Researcher: The target is a contact-dependent growth inhibition system immunity protein from Burkholderiales, possibly one domain of it: MLDFWGGSVMGVHRILRCLFSACLNQDFDLIFGTADDAIRAFFDHGSRDEVLAAIEEIRAIVNMNLQESEAQKLILEDLGSCYYYPADWPSAALWLNHVVGLLGG
The binder is a nanobody of 118 residues, numbered sequentially along the chain: EVQLVESGGGLVQPGGSLRLSCAASDYTSSIDEAGWYRQAPGKGREFVAAINIVGNTNYADSVKGRFTISRDNSKNTVYLQMNSLRAEDTAVYYCAAVSGGRPPKSYWGQGTQVTVSS

Co-folded model of the target and the binder:
Amino acid sequence: MLDFWGGSVMGVHRILRCLFSACLNQDFDLIFGTADDAIRAFFDHGSRDEVLAAIEEIRAIVNMNLQESEAQKLILEDLGSCYYYPADWPSAALWLNHVVGLLGG
Amino acid sequence: EVQLVESGGGLVQPGGSLRLSCAASDYTSSIDEAGWYRQAPGKGREFVAAINIVGNTNYADSVKGRFTISRDNSKNTVYLQMNSLRAEDTAVYYCAAVSGGRPPKSYWGQGTQVTVSS
């Protein structure tokens, strides 16, 4: 029951939710210029532990092998990204793997 | 217009190997980010493997240890080495990629059939 209470689900994506909702917020293009620059700002200013945790959370999401509609809901709704990756990327997995590259992984 | 062309599919026995290739038709466009997907009859398209611009890879759990994604930047080509093939690997395999332009442009290939059957 504790795992269902949402602690495991919310805890699994906690760092990534902070990254996406804060750095890819509704004003990310005004603040940072591009989504990539917002992610680079997180890499530059985040602790090493936070960056490594974000990479691990990203890899866990890709390994869920979600259908693209499920991945879009997770990224754009649950994790709060205002960057609309489907306009530029063929899939969540490719965009997320790109984000890992920006984070040094 | 850039197109992705997959090749290397075919019929193979269980336990066998195949190497898939994915190349951009436009040799002036780089493939910065790439991945492989597959779709079996009656199923949705599923992620298989990805490689990013710095060479980091990620794999679906079902193929980890058996499949290897790689790239040859001199040929602007991405590969999927598939070893220890099983019947469950039977699918059309698609390459997807992003070129490094601004904004990034994304592409899907037409697919190549892989059939694992005795």
């Amino acid at each position: 029951m504790l795992d269902f209470w949402g602690g495991s689900v919310m805890g699994v994506h906690r760092i990534l939710r902070c990254l996406f909702s804060a750095c890819l917020n509704q004003d990310f293009d005004l603040i940072f210029g591009t989504a990539d620059d917002a992610i680079r700002a997180f890499f530059d200013h985040g602790s090493r532990d936070e960056v490594l945790a974000a990479i691990e959370e990203i890899r866990a999401i890709v390994n869920m092998n979600l259908q693209e509609s499920e991945a879009q809901k997770l990224i754009l709704e649950d994790l709060g990204s205002c960057y609309y990756y489907p306009a530029d990327w063929p899939s969540a997995a490719l965009w997320l793997n790109h984000v890992v590259g920006l984070l040094g992984g | 217009e850039v197109q992705l062309v997959e090749s290397g599919g075919g019929l193979v026995q269980p336990g066998g190997s195949l190497r898939l290739s994915c190349a951009a038709s436009d040799y002036t466009s780089s493939i910065d980010e790439a991945g492989w997907y597959r779709q079996a009859p009656g199923k949705g398209r599923e992620f298989v493997a990805a490689i990013n611009i710095v060479g980091n890879t990620n794999y679906a759990d079902s193929v980890k240890g058996r499949f290897t994604i790689s790239r040859d930047n001199s040929k602007n080509t991405v590969y999927l080495q598939m070893n220890s093939l099983r019947a469950e690997d039977t699918a059309v395999y698609y390459c997807a990629a992003v070129s490094g332009g601004r904004p990034p442009k994304s592409y899907w290939g037409q697919g190549t059939q892989v059939t694992v059957s005795s």
Where does the binder sit?

Modeller: On a patch of target helices and loops that includes T34, D37, V62, N65, D88, W89, P90, N97, H98 and G105. In CDR1, the binder's E33 packs against the target's W89 and H98 and hydrogen-bonds to H98. In CDR3, A96, V98, P104 and S106 cover D88, W89 and P90. In CDR2, A50 meets N97 and N56 reaches G105, while framework F47 rests on V62 and A93. All the structures and binding effects here are computed, from a structure prediction model's scoring of the interface, not measured; whether any design really binds is unknown.

Researcher: Start with Y107F, late in CDR3. Y107 has no steady contact with the target. Is the substitution expected to be affinity-enhancing or affinity-reducing?

Modeller: Expected to be neither. F107 makes no steady contact either. The change only removes a hydroxyl, and the target doesn't seem to use it. The reference stays as the starting design.

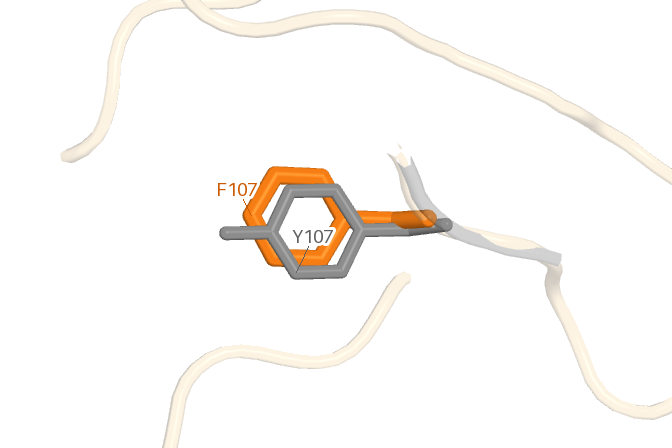
Close-up of Y107F, with the old side chain in gray and the new one in orange; no target residue, which would be blue, is close enough to be drawn. The close-ups each come from a single predicted structure, whose polar contacts are dashed; only those that persist from model to model count as bonds in the text.

Researcher: Next to it, S106 packs against the target's W89 and P90. Is S106V likely to strengthen binding?

Modeller: No, it probably weakens it, by a large margin. The model no longer places the binder with confidence, so there are no new contacts to read. Valine is bulkier and greasier than serine, and may not suit this spot. The reference is unchanged.

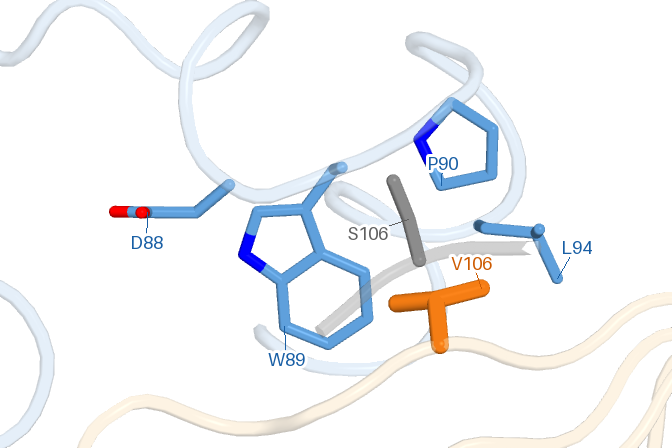
Close-up of S106V beside the target's D88, W89, P90 and L94.

Researcher: Now four at once: E33D, V54I, P104R and S106T. E33 holds the target's W89 and H98, P104 packs on D88, S106 touches W89 and P90, and V54 has no steady contact. Is binding gained or reduced?

Modeller: Reduced, by prediction, and heavily. The docking becomes uncertain, which leaves the new side chains without reliable contacts. One possible factor is R104, which replaces a compact proline with a long charged chain, but the variant can't say which substitution is to blame. The reference stays put.

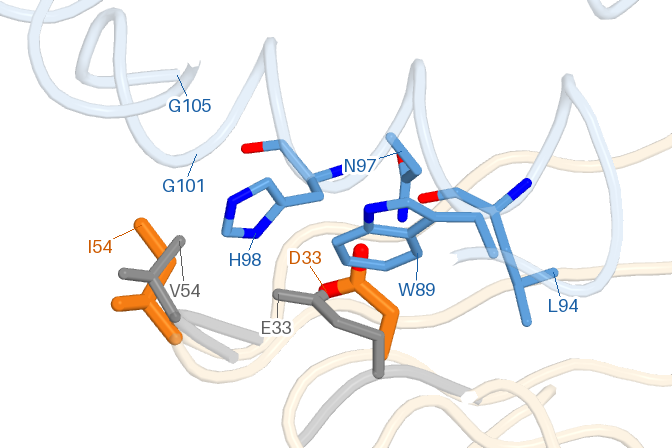
Close-up of E33D and V54I, laid onto the earlier design's pose, near the target's W89, N97, H98 and G105.

Researcher: Another set: T28I, D32N, E33D and S106D. T28 and D32 make no steady contact; E33 and S106 are as before. Does this bring about stronger binding than that of the reference?

Modeller: No, the predicted binding weakens, though less drastically than in the previous set. Again the model finds no trustworthy placement. D106 would put a negative charge near the target's D88, which may repel it, but four changes arrive together and none can be singled out. The reference remains the start.

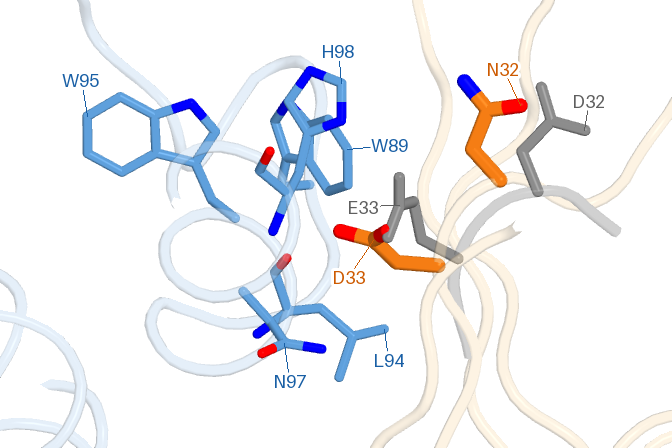
Close-up of E33D and D32N, laid onto the earlier design's pose, near the target's W89, L94, N97 and H98.

Researcher: In CDR2, the side chain of N56 hydrogen-bonds to the backbone of the target's G105. I need a short answer for my report: what is the expected effect of N56D on binding?

Modeller: Expected to have no effect. D56 gives up that hydrogen bond and only grazes the target's R59, N97, V100 and G101. The bond therefore seems to add little here. The reference doesn't change.

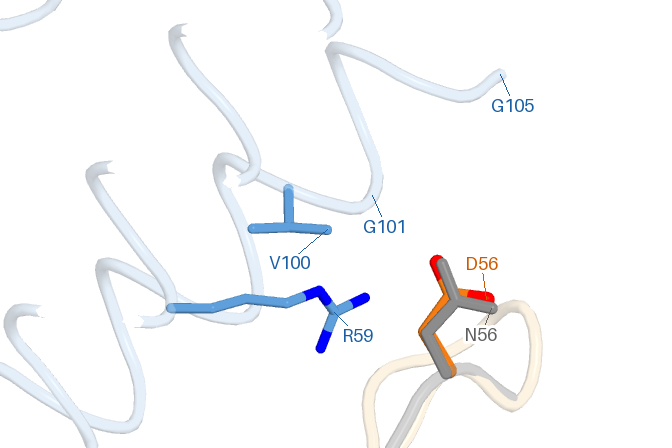
Close-up of N56D with the target's R59, V100, G101 and G105.

Researcher: Then E33L, G35D, A50E and S106N. E33 and S106 have the contacts already described, A50 packs on the target's N97, and G35 lies just within reach of L94. If we swap in this variant, does the binder hold onto the target any differently?

Modeller: Yes, it is predicted to lose hold, badly. No dependable docking emerges. L33 drops the acid that hydrogen-bonds to the target's H98, a plausible loss, but the other three substitutions could matter as much. The reference is still the start.

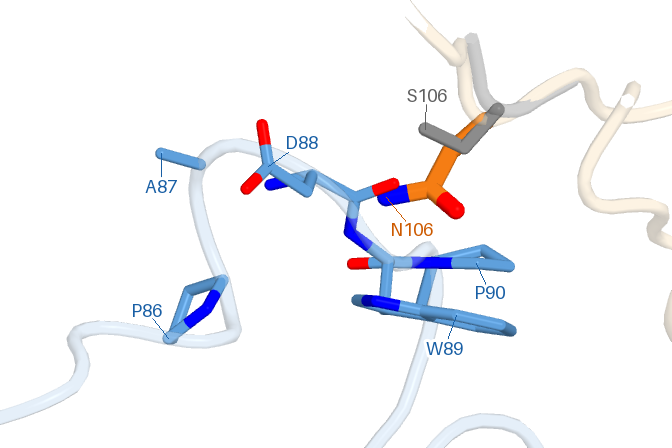
Close-up of S106N, laid onto the earlier design's pose, near the target's D88, W89 and P90.

Researcher: S29 in CDR1 has no steady contact with the target. Is S29F expected to be affinity-enhancing or affinity-reducing?

Modeller: Expected to be enhancing, by a plain margin. F29 doesn't touch the target steadily either. The gains appear in CDR3: R102 packs on the target's T34, P104 adds W89, and S106 hydrogen-bonds to the backbone of D88. The effect looks indirect, and the contacts don't show how it travels. S29F joins the reference.

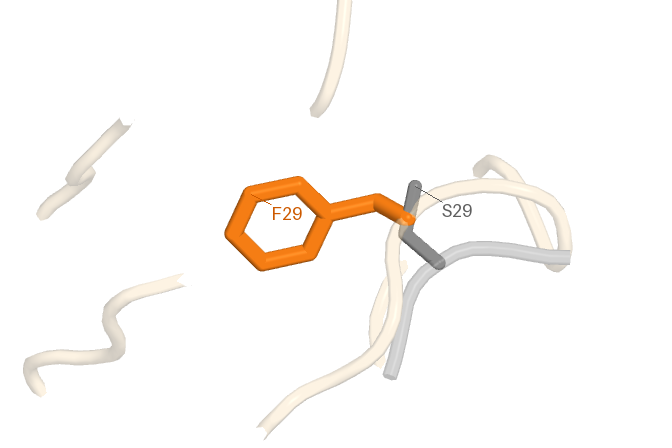
Close-up of S29F; no target residue is close enough to be drawn.

Researcher: With F29 in place, take E33D alone. E33 packs on the target's W89 and H98 and hydrogen-bonds to H98. Is it likely to strengthen binding?

Modeller: Yes, likely, and the predicted gain is large. D33 keeps all of those contacts, and the only listed loss is a hydrogen bond from F47's backbone to the target's N65. The acid is preserved on a shorter side chain, but the contacts don't explain so big a gain. The reference now carries F29 and D33.

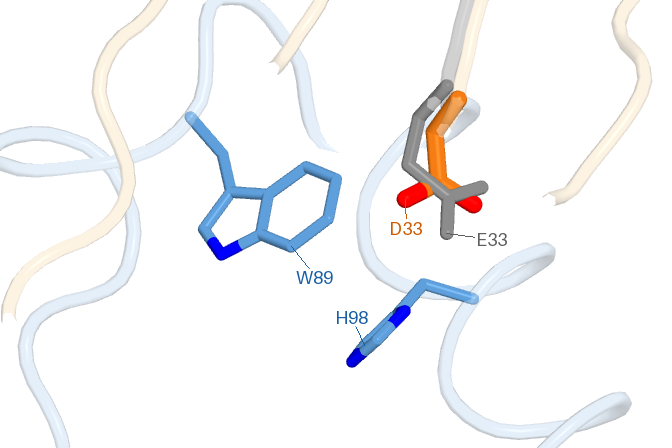
Close-up of E33D with the target's W89 and H98.

Researcher: On that reference, try A50S, Y59W, V98N and R102E. A50 packs on the target's N97, Y59 brushes N63, V98 packs on W89 and P90, and R102 packs on T34 and forms a salt bridge with D37. Is binding gained or reduced?

Modeller: Reduced, and the predicted drop is large. S50 gains a hydrogen bond to N97, and N98 gains one to the backbone of D88 but gives up P90. W59 still only brushes N63. E102 keeps T34 but loses the salt bridge, and its negative charge now faces the acidic D37, a likely handicap. The bundle can't prove that, and the reference stands.

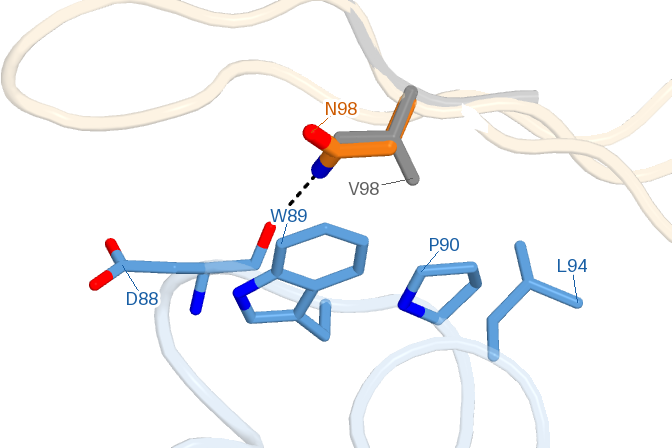
Close-up of V98N with the target's D88, W89, P90 and L94.

Researcher: Back to N56. Its backbone now hydrogen-bonds to the target's N97, and its side chain to the backbone of G105. Does N56I bring about stronger binding than that of the reference?

Modeller: No, binding is predicted to weaken, plainly. I56 keeps the backbone bond and packs on the target's V100 and G105, but loses the side-chain bond. Since N56D gives up that bond at no predicted cost, its loss is not a sufficient explanation. Nearby, N52 also stops packing on N97. The reference keeps N56.

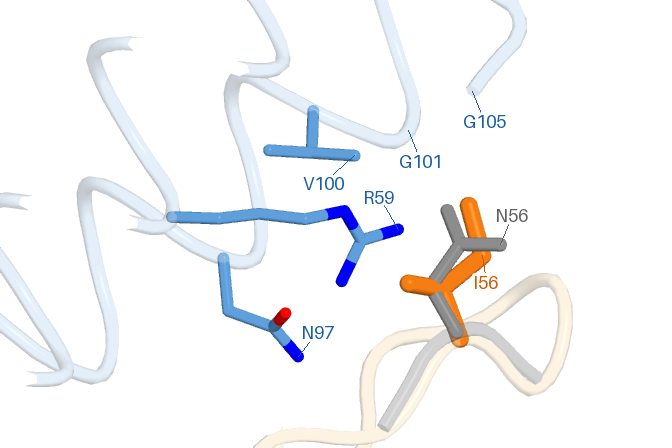
Close-up of N56I with the target's R59, N97, V100 and G105.

Researcher: S106 now hydrogen-bonds to the backbone of the target's D88 and packs on P90. Briefly, for the report: what is the expected effect of S106G on binding?

Modeller: Expected to have no effect. G106 keeps a hydrogen bond to D88, now backbone to backbone. Elsewhere, D33 loses its packing on H98 and R102 its salt bridge with D37, while F47 regains its bond to N65. A smaller residue seems tolerable here, which makes bulk the likelier problem with S106V. The reference keeps S106.

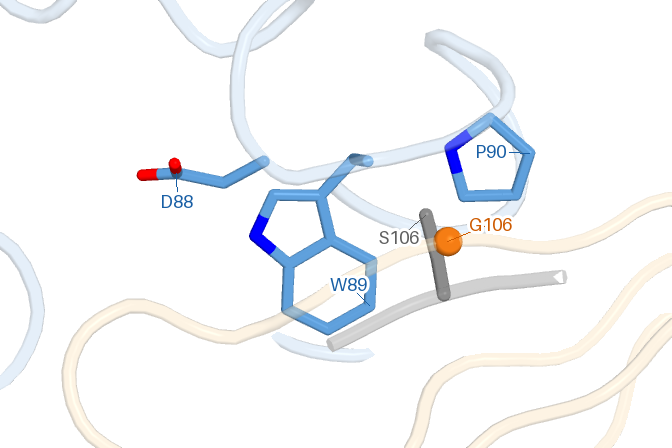
Close-up of S106G with the target's D88, W89 and P90.

Researcher: G100, in the middle of CDR3, has no steady contact. If we swap in G100L, does the binder hold onto the target any differently?

Modeller: Not really; the prediction is about the same as before. L100 does pack on the target's W89 and H98, but D33 loses its packing on H98, so the gain may be offset. The reference keeps G100.

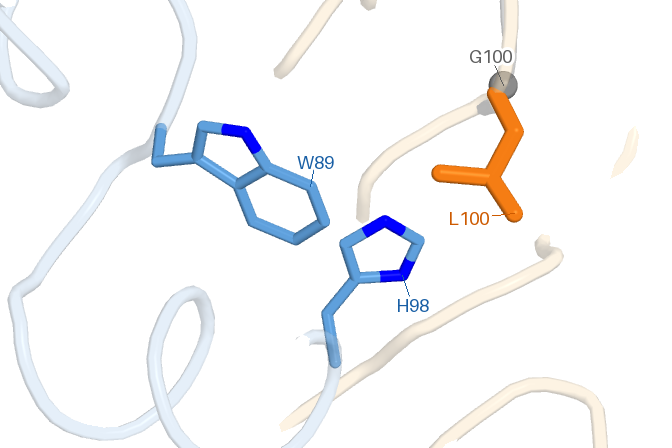
Close-up of G100L with the target's W89 and H98.

Researcher: G35, at the end of CDR1, just grazes the target's L94. Is G35K expected to be affinity-enhancing or affinity-reducing?

Modeller: Expected to be reducing, strongly. The predicted docking falls apart. Lysine brings a long, charged side chain to a place where glycine has none, close to greasy L94, so size and charge are both likely problems. The reference is unchanged.

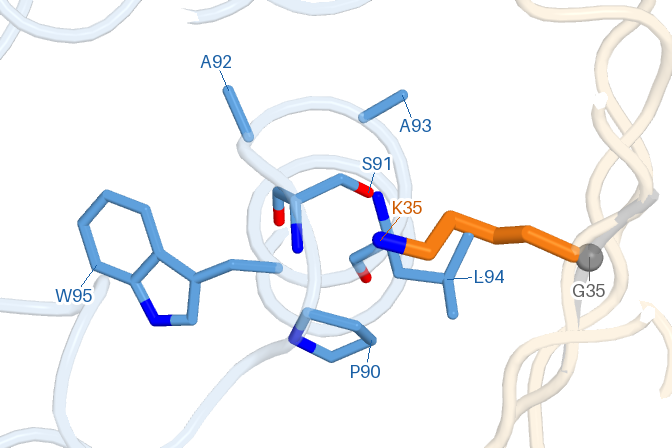
Close-up of G35K, laid onto the earlier design's pose, near the target's P90, S91, A93 and L94.

Researcher: Then I51N, V98Y, P104L and S106V. I51 grazes the target's N97, V98 packs on W89 and P90, P104 on D88 and W89, and S106 bonds to D88 and packs on P90. Is the set likely to strengthen binding?

Modeller: No, it probably weakens it, by a lot. The model can't commit to a placement. V106 fares badly on its own in the starting design, so it may contribute, but the other three are not separated from it. The reference still carries F29 and D33.

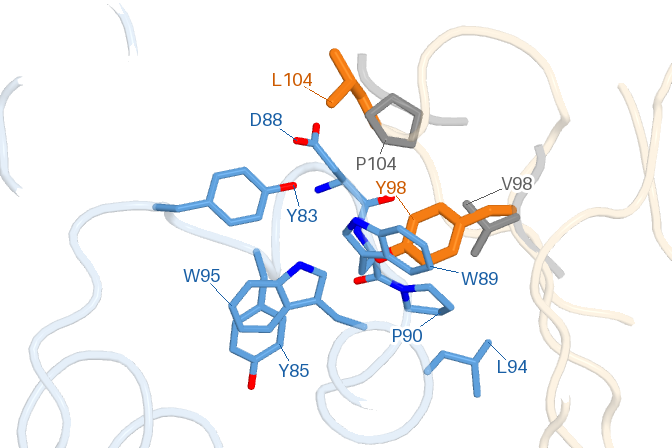
Close-up of V98Y and P104L, laid onto the earlier design's pose, near the target's D88, W89, P90 and L94.

Researcher: Now D33E, N56I, S99R and G100L together. D33 holds the target's W89 and H98, N56 bonds to N97 and G105, and S99 and G100 have no steady contact. Is binding gained or reduced?

Modeller: Gained, by a plain predicted margin. E33 makes the same contacts as D33. I56 packs on V100 and G105, L100 packs on W89 and H98, and R99 touches nothing steadily. Here residue 33 keeps its packing on H98 alongside L100, which may help, but the gain belongs to the set. All four enter the reference, which now has F29, E33, I56, R99 and L100.

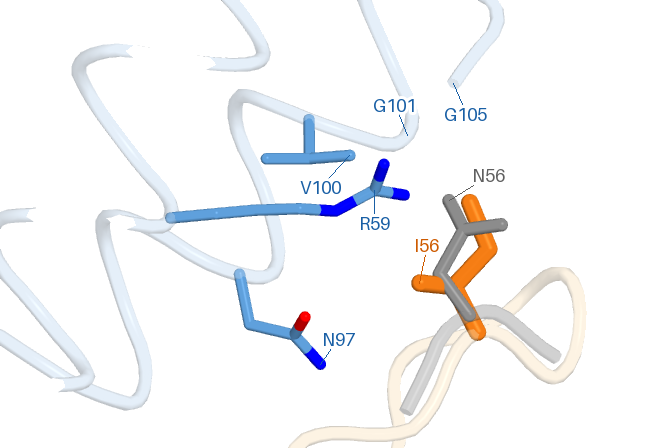
Close-up of N56I with the target's R59, N97, V100 and G105.

Researcher: L100 now packs on the target's W89 and H98. Does L100G bring about stronger binding than that of the reference?

Modeller: No, binding is predicted to weaken greatly. G100 has no steady contact, and S106 loses its hydrogen bond to the backbone of D88. Removing a greasy side chain from W89 likely costs packing. Leucine matters in this setting, although adding it alone earlier changes little. The reference keeps L100.

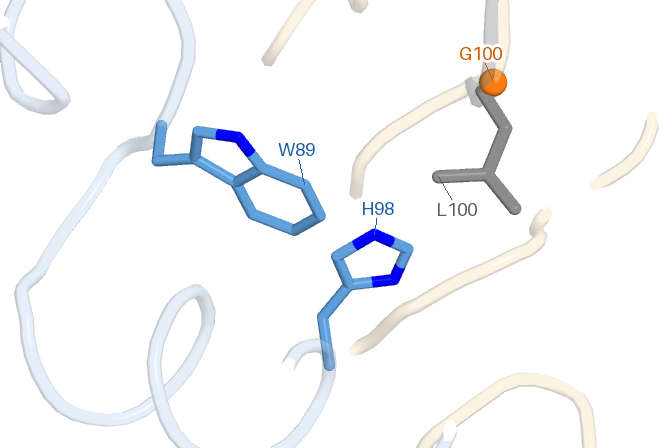
Close-up of L100G with the target's W89 and H98.

Researcher: And A34S, I51T, R102K and S106I? A34 and I51 just graze the target's L94 and N97, R102 pairs with D37 and packs on T34, and S106 holds D88 and P90. What is the expected effect on binding, in short?

Modeller: Expected to diminish binding, severely. No firm docking is predicted. I106 is another bulky, greasy residue in serine's place, a plausible cause, but the variant doesn't isolate it. The reference stands.

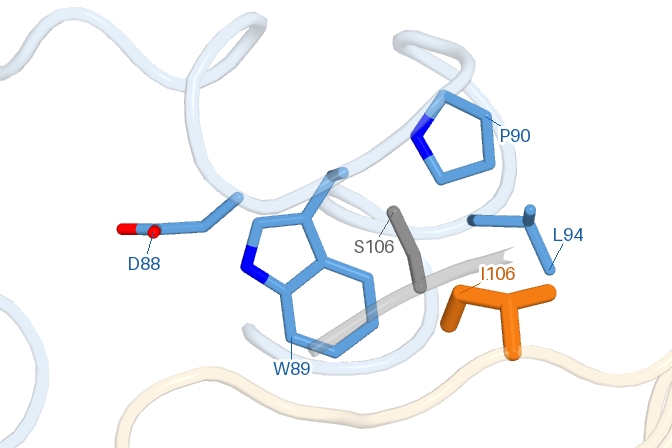
Close-up of S106I with the target's D88, W89, P90 and L94.

Researcher: Which design does that leave as the overall best?

Modeller: The current reference, predicted to bind far better than the start. It differs by S29F, N56I, S99R and G100L, with E33 back to the original residue: EVQLVESGGGLVQPGGSLRLSCAASDYTFSIDEAGWYRQAPGKGREFVAAINIVGITNYADSVKGRFTISRDNSKNTVYLQMNSLRAEDTAVYYCAAVRLGRPPKSYWGQGTQVTVSS

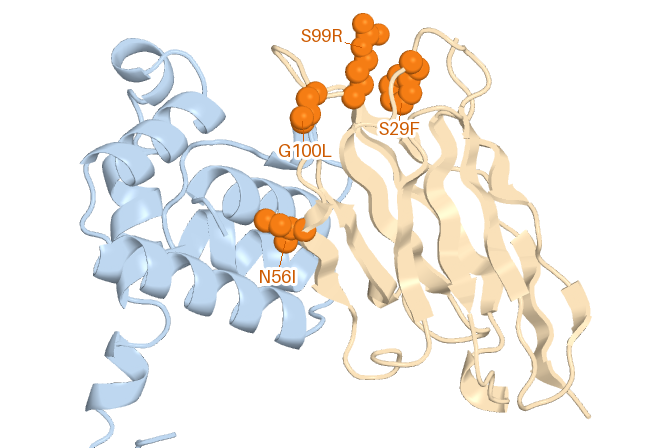
The whole final complex, with the target in pale blue, the binder in pale orange, and the side chains that differ from the start as orange spheres.

Researcher: What does this target want from a binder?

Modeller: The predictions favor an acid at 33, packed on the target's W89 and bonded to H98. Both D and E serve, and which is better may depend on the neighbours. They favor a greasy leucine at 100 over W89 and H98, at least alongside E33, I56 and R99. Position 106 wants something small: serine or glycine holds up, valine alone does not, and every variant with a larger residue there does poorly, though most carry other changes. Position 35 favors glycine, and lysine there is best avoided.

Other lessons are less certain. F29 helps without touching the target. I56 does worse alone but sits in a better set, and R99 is never tested alone. V98 and P104 pack on W89, and R102 pairs with D37, so compact greasy side chains and a positive charge look sensible there, but their replacements are only tried in groups. F47, on V62 and A93, is never varied.